Mutating a minibinder against cytochrome c

The target was cytochrome c from the Bacteroidota/Chlorobiota group.

Target sequence: MTGGLSEFELENGIGPVKQKLELGPIDLKLVKKGEEIFNTKCVACHKLDERYVGPAQRDVIKRRTPEFIMNMMLNPQEMQEKHPVVKKLLAEYMTQMTNQNLSFDDARALLEYFREVGK

Starting binder: SPAEQLAILERMEARMDRLQARIEARRRRRGEGGDDDDDDDLDEALFLYQIMYINYVINIQKQ

In silico complex, binder last:
């Protein structure tokens, strides 16, 4: 049934986020921090916004739980090695992904930016 | 090294370009208007790869 993962982990990923986040309404101050990380600390990420972020990509951001997205940013190695959704996608597309994680503060700010962009 | 970092970034960008092209080609074969069957898997794969790209870029730029 679970393949060694809890029901929470199957829905929300494996990592430091172990319970539902209390996000509330979009915090525009935090969005601004996320935008700064995305656009100023990560100049190359501007290509992502121009080339790869479209309606279908915005739909994926809405369909995945915030907790899953956070655990992908915070714990990419374990997600790639153990999470069935990520393992299937990696195997099917045969992509080598890096195992660099983000700090919680950076990941949380980026999440808020994605929440604003995807609304 | 900076040269190795650039090579890694270029390879990741090329992979993302190929995924995007597959998404667009699949949409054209299914018709205009964005039918959404198998596109969800390709879209999600691209999203996850983008997260890893962001993780990498931010980490090398902090150094």
């Amino acid at each position: 049934m679970t393949g060694g993962l809890s029901e929470f982990e199957l829905e929300n990923g494996i990592g430091p986020v172990k319970q539902k986040l209390e996000l509330g309404p979009i915090d525009l101050k935090l969005v601004k921090k996320g935008e700064e990380i995305f656009n100023t600390k990560c100049v190359a990420c501007h290509k992502l916004d121009e080339r790869y972020v479209g309606p279908a990509q915005r739909d994926v951001i809405k369909r995945r739980t915030p907790e899953f997205i956070m655990n992908m940013m915070l714990n990419p190695q374990e997600m790639q090695e153990k999470h069935p959704v990520v393992k299937k996608l990696l195997a099917e597309y045969m992509t080598q992904m890096t195992n660099q994680n983000l700090s919680f503060d950076d990941a949380r700010a980026l999440l808020e930016y994605f929440r604003e962009v995807g609304k | 090294s900076p040269a190795e970092q650039l090579a890694i970034l270029e390879r990741m960008e090329a992979r993302m370009d190929r995924l995007q092209a597959r998404i667009e080609a699949r949409r054209r074969r299914r018709g205009e208007g964005g039918d959404d069957d198998d596109d969800d898997d390709l879209d999600e794969a691209l999203f996850l790869y983008q997260i890893m790209y962001i993780n990498y870029v931010i980490n090398i730029q902090k150094q």

Every structure and effect reported here came from a computer prediction of the interface, not from measurement.

Mutating binder Glu44 to Trp and Tyr56 to Trp, both in helix 2, was predicted to give a poorer binder than the starting baseline. Trp44 traded a salt bridge with target Arg64 for added packing on Val60, Phe68 and Ile69, while Trp56 stayed against target Thr98. The larger rings may have fitted badly, but neither could be blamed individually, and neither was kept.

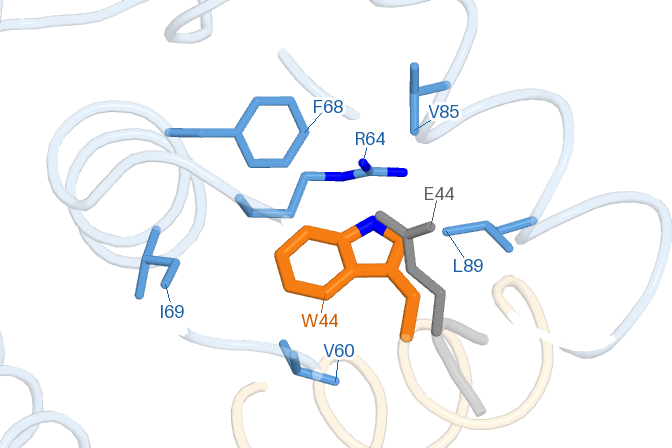
Glu44 to Trp, with the old side chain gray, the new one orange, and target residues including Val60, Arg64 and Phe68 blue. The close-ups each come from a single predicted structure, whose polar contacts are dashed; the discussion ignores those that don't recur across predictions.

Changing Asp43 to Glu in helix 2 left predicted binding essentially untouched. The longer acid kept its contact with target Ala56 and reached Arg63 for a salt bridge, but contacts with target Cys42 disappeared elsewhere. The baseline was kept.

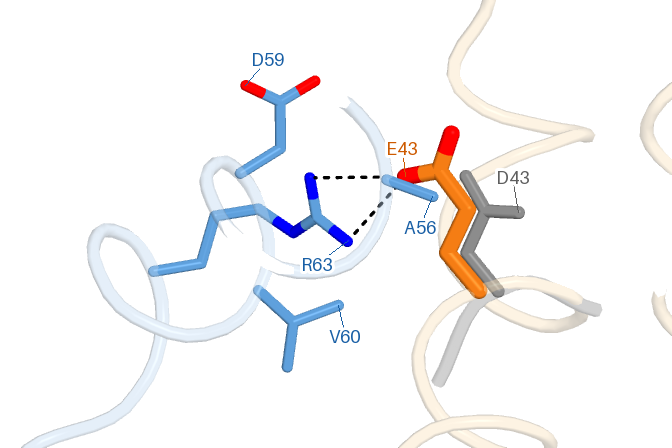
Asp43 to Glu, with target Ala56 and Arg63.

The variant with Leu19 to Met in helix 1 and Asn55 to Tyr in helix 2 was predicted to lose affinity and was dropped. Met19 still rested on target Tyr93. Tyr55 gained nonpolar contacts but lacked the asparagine's hydrogen bond to the backbone of target Met73, one possible cost of the pair.

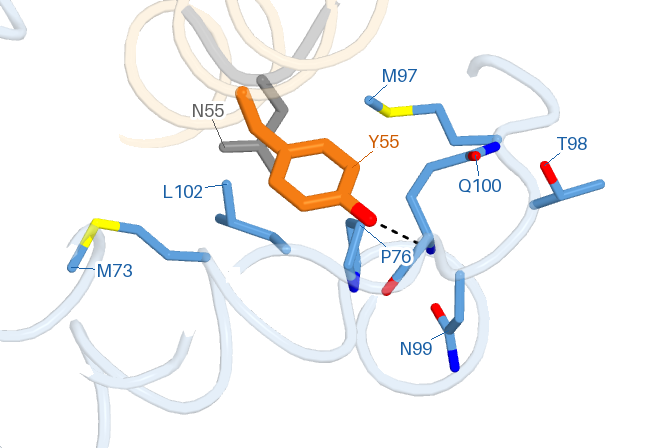
Asn55 to Tyr, with target Met73, Pro76 and Gln100.

Ile51 to Asp in helix 2 was expected to make a far poorer binder and was rejected. The isoleucine had lain against target Met72 and Met73, and the variant could not be placed reliably. Burying a charge beside methionines was probably too costly, since they cannot replace the water an acid gives up.

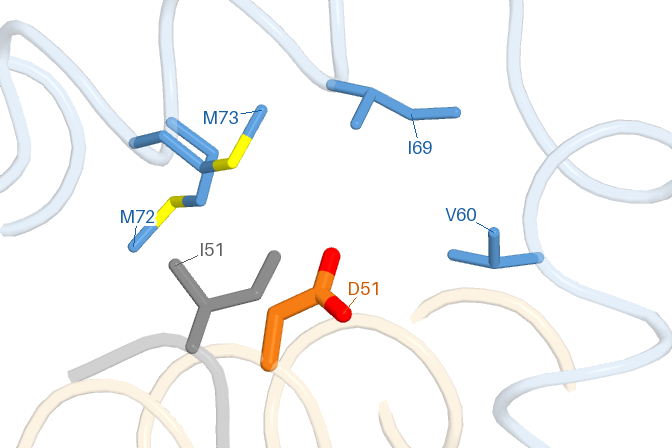
Ile51 to Asp, with target Met72 and Met73.

With Ala45 to Ile in helix 2, modelled binding was much the same. The larger side chain added target Leu89 to its contact with Tyr93, while helix 1 lost some contacts. The site seemed to accept bulk without rewarding it, and Ala45 stayed.

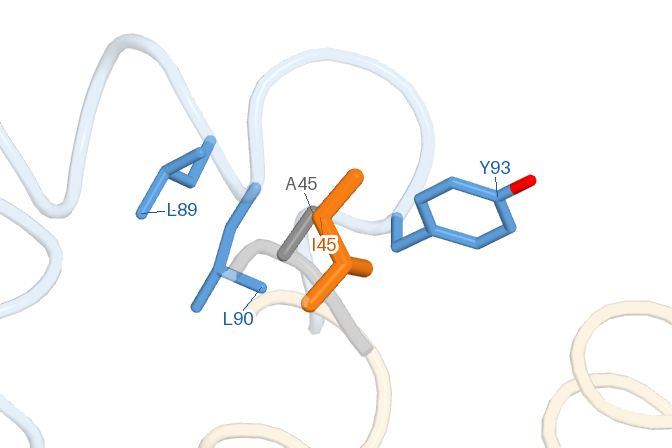
Ala45 to Ile, with target Leu89 and Tyr93.

The variant combining Asp43 to Trp and Glu44 to Gln was expected to keep the baseline's affinity and was not adopted. Trp43 spread from target Ala56 onto Tyr52, Pro55 and Asp59. Gln44 replaced the salt bridge to target Arg64 with a hydrogen bond. The binder shifted, and its Asp17 lost polar links to target Arg51 and Tyr52, perhaps offsetting the new packing.

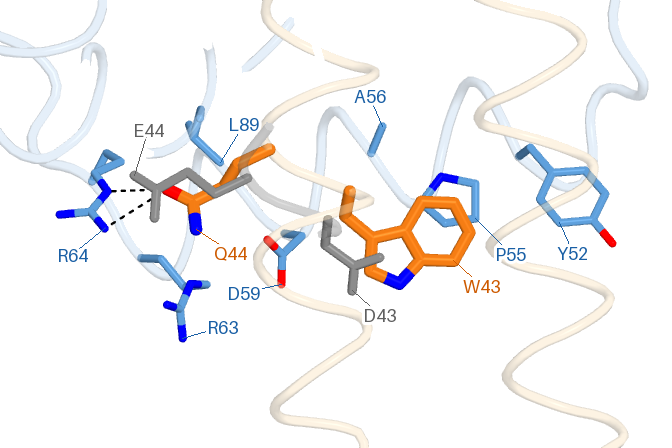
Asp43 to Trp and Glu44 to Gln, with target Tyr52, Pro55 and Arg64.

Phe47 to Tyr with Leu48 to Glu, in helix 2, was predicted to make a much poorer binder and was discarded. Phe47 had nestled among target Gln57, Val60, Ile61 and Ile69, and binder Leu48 against target Met72. No dependable complex emerged, suggesting that this largely nonpolar surface disfavored the hydroxyl, the charge or both.

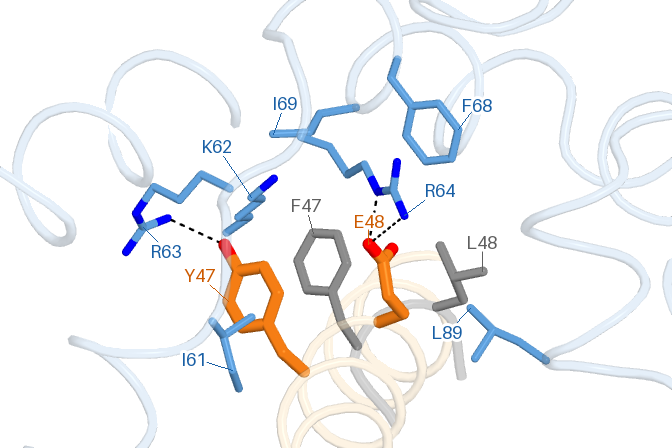
Phe47 to Tyr and Leu48 to Glu, with target Ile61, Phe68 and Ile69.

Mutating Arg27 to Gln left computed binding about the same, so the baseline stood. This helix 1 arginine had only brushed target Ala56, and glutamine found no lasting partner. There was apparently little to lose.

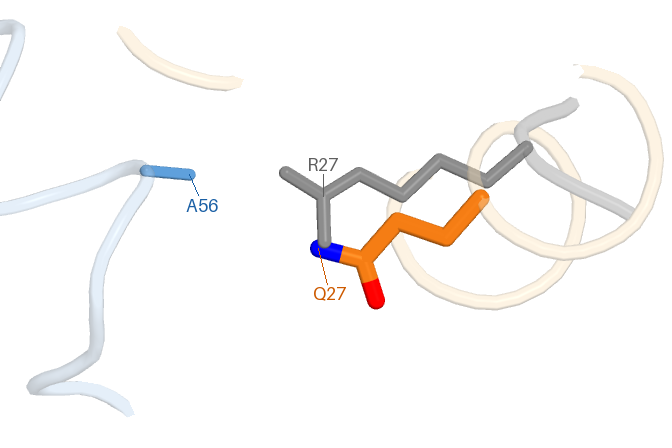
Arg27 to Gln, with target Ala56.

The helix 2 variant with Leu46 to Phe and Asn59 to Gly was predicted to match the baseline's affinity and was set aside. Where leucine had only grazed the target, Phe46 met target Leu48, Tyr52 and Val53. Gly59 lost a hydrogen bond to the backbone of target Asn101. The binder also moved, obscuring the separate effects.

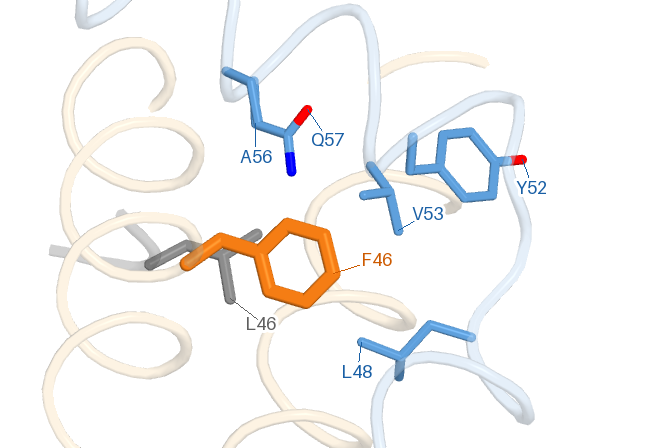
Leu46 to Phe, with target Leu48, Tyr52 and Val53.

Arg27 to Ala with Lys62 to Arg was likely on par with the baseline, which stayed. Ala27 made no stable contact. At the end of helix 2, Arg62 lost the lysine's salt bridge to target Asp106, suggesting that this link mattered little.

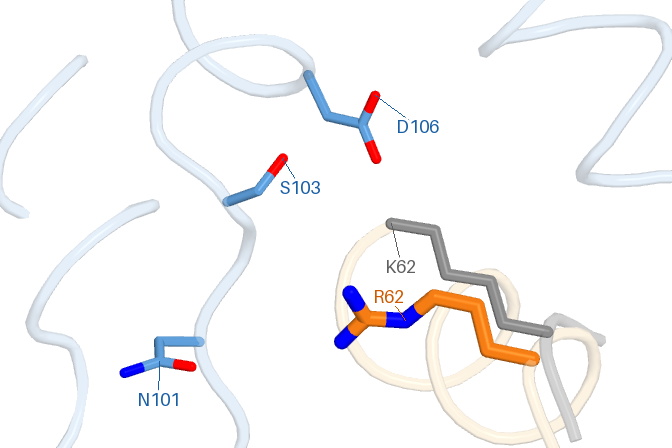
Lys62 to Arg, with target Asn101 and Asp106.

Changing Phe47 to Met and Gln50 to Leu in helix 2 had little effect on predicted binding, and the pair was not kept. Met47 held on to target Gln57, Val60 and Ile61 but exchanged Ile69 for Phe114. Leu50 gave up target Leu48 and a hydrogen bond to Gln57 to lie against Tyr52. Opposing effects could have cancelled.

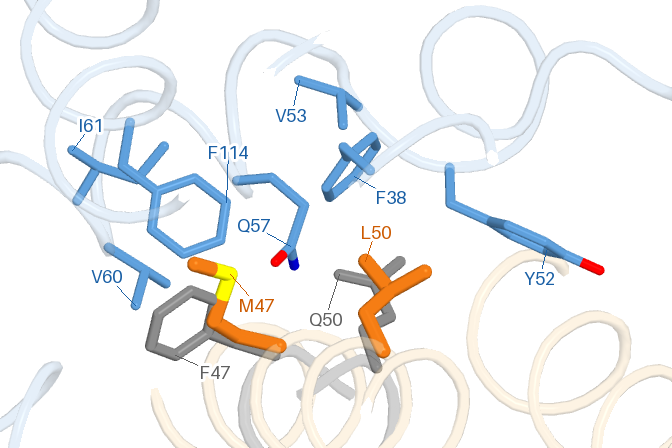
Phe47 to Met and Gln50 to Leu, with target Tyr52, Gln57 and Phe114.

The variant with Asp40 to Gln and Glu44 to Asp was predicted to gain affinity and became the baseline. Gln40, in helix 2, settled against target Arg63, while Asp44 formed salt bridges with both Arg63 and Arg64, where glutamate had bridged only Arg64. The shorter acid may have suited this basic patch, though either mutation could have contributed.

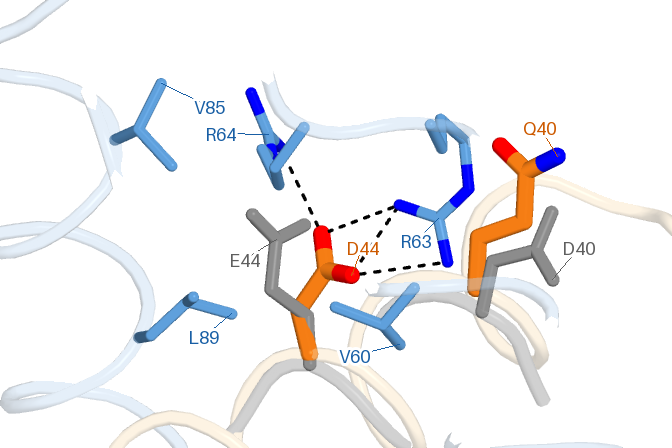
Asp40 to Gln and Glu44 to Asp, with target Arg63 and Arg64.

Leu42 to Ser with Tyr53 to Val, both in helix 2, was predicted to give a poorer binder than the new baseline and was dropped. Ser42 nearly lost touch with target Tyr93, and binder Val53 met target Cys42 instead of Ala44, Cys45 and Leu48. The smaller side chains probably covered too little nonpolar surface.

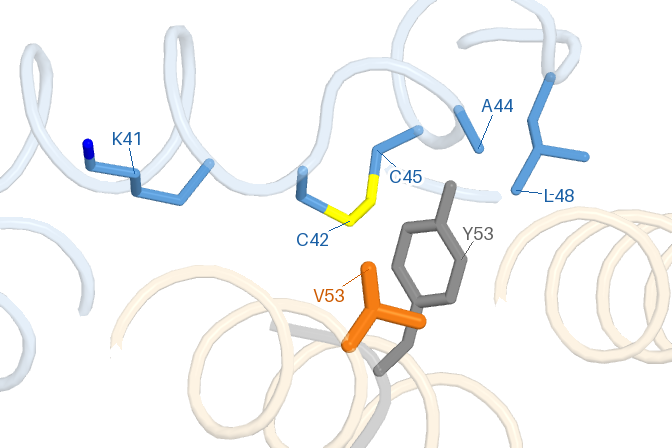
Tyr53 to Val, with target Cys42, Ala44 and Leu48.

Mutating Glu32 to Asp in the loop and Asp41 to Pro in helix 2 was expected to compromise binding, so neither was retained. Position 32 had no regular partner either way. Pro41 kept target Tyr93 but lost Leu89 and a salt bridge with Lys88. Lacking a backbone amide hydrogen, proline may also have disturbed the helix.

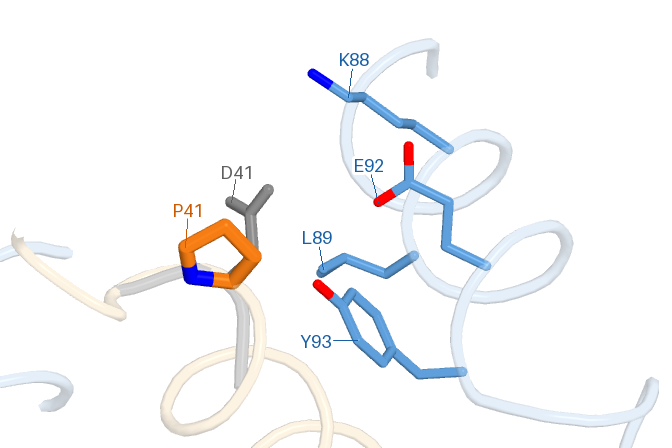
Asp41 to Pro, with target Lys88, Leu89 and Tyr93.

The variant with Gln50 to Leu alone was expected to gain affinity and became the baseline. Glutamine had touched target Leu48 and Tyr52, whereas leucine met Phe38 and Tyr52, aromatic residues that plausibly preferred a nonpolar neighbor. Binder Met47 may have masked this benefit earlier, although the baseline had also changed.

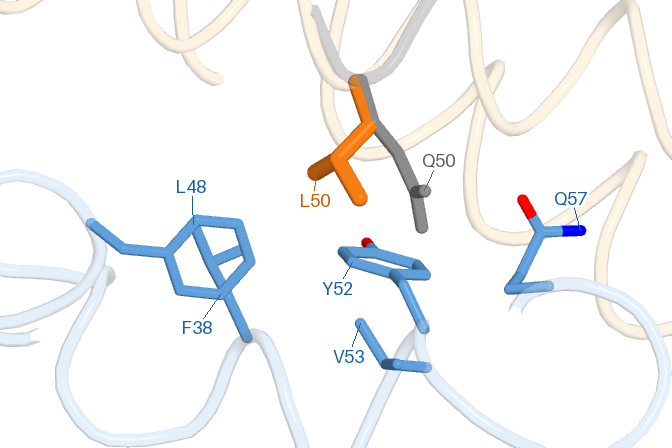
Gln50 to Leu, with target Phe38, Leu48 and Tyr52.

Met16 to Thr with Arg22 to Phe, in helix 1, was predicted to give a far weaker binder and was rejected. The original residues had leaned on target Tyr52 and Tyr93, respectively. The variant's placement was too uncertain for its contacts to explain the loss.

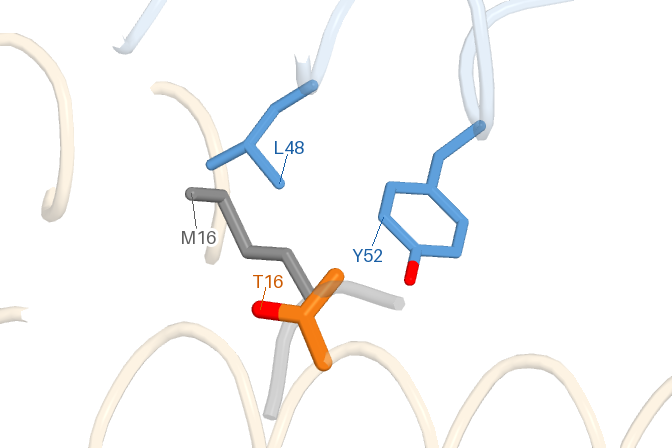
Met16 to Thr, with target Leu48 and Tyr52.

With Met52 to Phe in helix 2, modelled binding stayed about level. The ring kept target Met72, Pro76 and Met97 and added Gln80 and Met94. Either nonpolar side chain seemed adequate, and methionine remained.

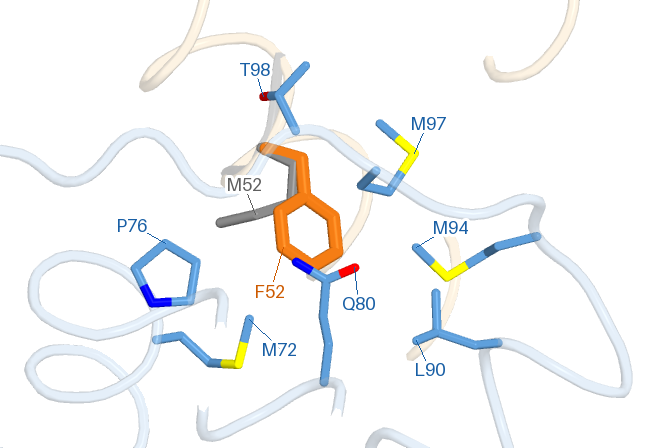
Met52 to Phe, with target Met72, Pro76 and Met97.

The variant with Val57 to Ala and Asn59 to Thr, late in helix 2, was predicted to gain affinity and became the baseline. Ala57 skimmed target Cys42, Ala44 and Cys45 rather than Lys41. Thr59 stayed on target Gln100 but lost the hydrogen bond to Asn101. These contacts did not explain the gain, though elsewhere binder Glu13 acquired a salt bridge with target Arg51.

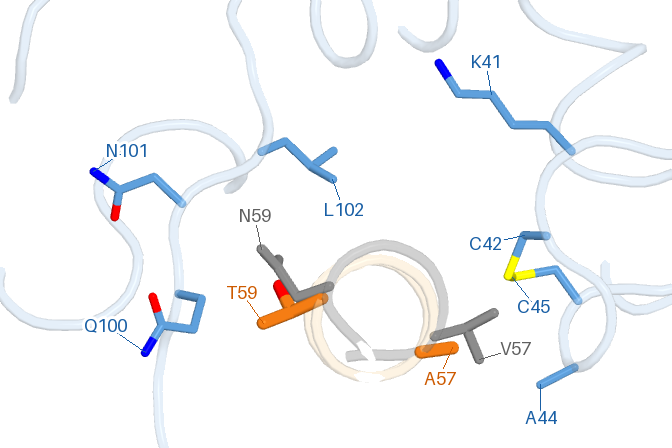
Val57 to Ala and Asn59 to Thr, with target Cys42, Ala44 and Gln100.

Glu13 to Arg in helix 1 was likely on par with the baseline and was not adopted. It replaced that salt bridge with a like charge near target Arg51, perhaps compensated by a new hydrogen bond to the backbone of target Ala44.

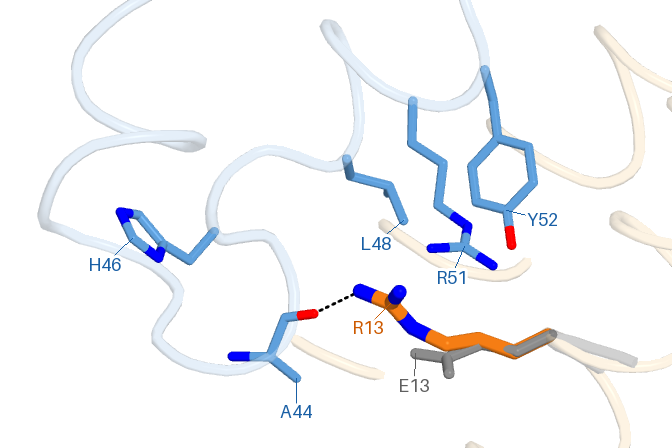
Glu13 to Arg, with target Ala44 and Arg51.

The best design carried Asp40 to Gln, Glu44 to Asp, Gln50 to Leu, Val57 to Ala and Asn59 to Thr. It was predicted to bind far better than the start, with a confidently modelled interface.

Final binder: SPAEQLAILERMEARMDRLQARIEARRRRRGEGGDDDDDQDLDDALFLYLIMYINYAITIQKQ

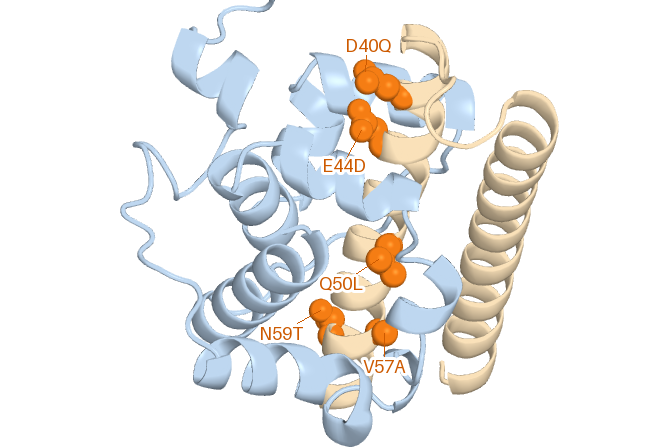
The final complex, with the target pale blue, the binder pale orange and the mutated side chains as orange spheres.

The predictions favored a nonpolar face on binder helix 2: Phe47 against target Val60, Ile61 and Ile69; binder Leu48, Ile51 and Met52 against the target's methionines; and binder Leu50 against target Tyr52. Around this core, they favored binder Gln40 with Asp44 beside target Arg63 and Arg64, and the binder's small Ala57 with Thr59.

They most strongly disfavored an acid at binder position 51, added polarity at 47 and 48 together, and Thr16 with Phe22. Other paired losses argued, less specifically, for keeping the binder's acidic Asp41, the bulk of Leu42 and Tyr53, and the hydrogen bonding of Asn55. Larger side chains at 43, 45, 46 and 52 added contacts without a predicted gain in the variants tried.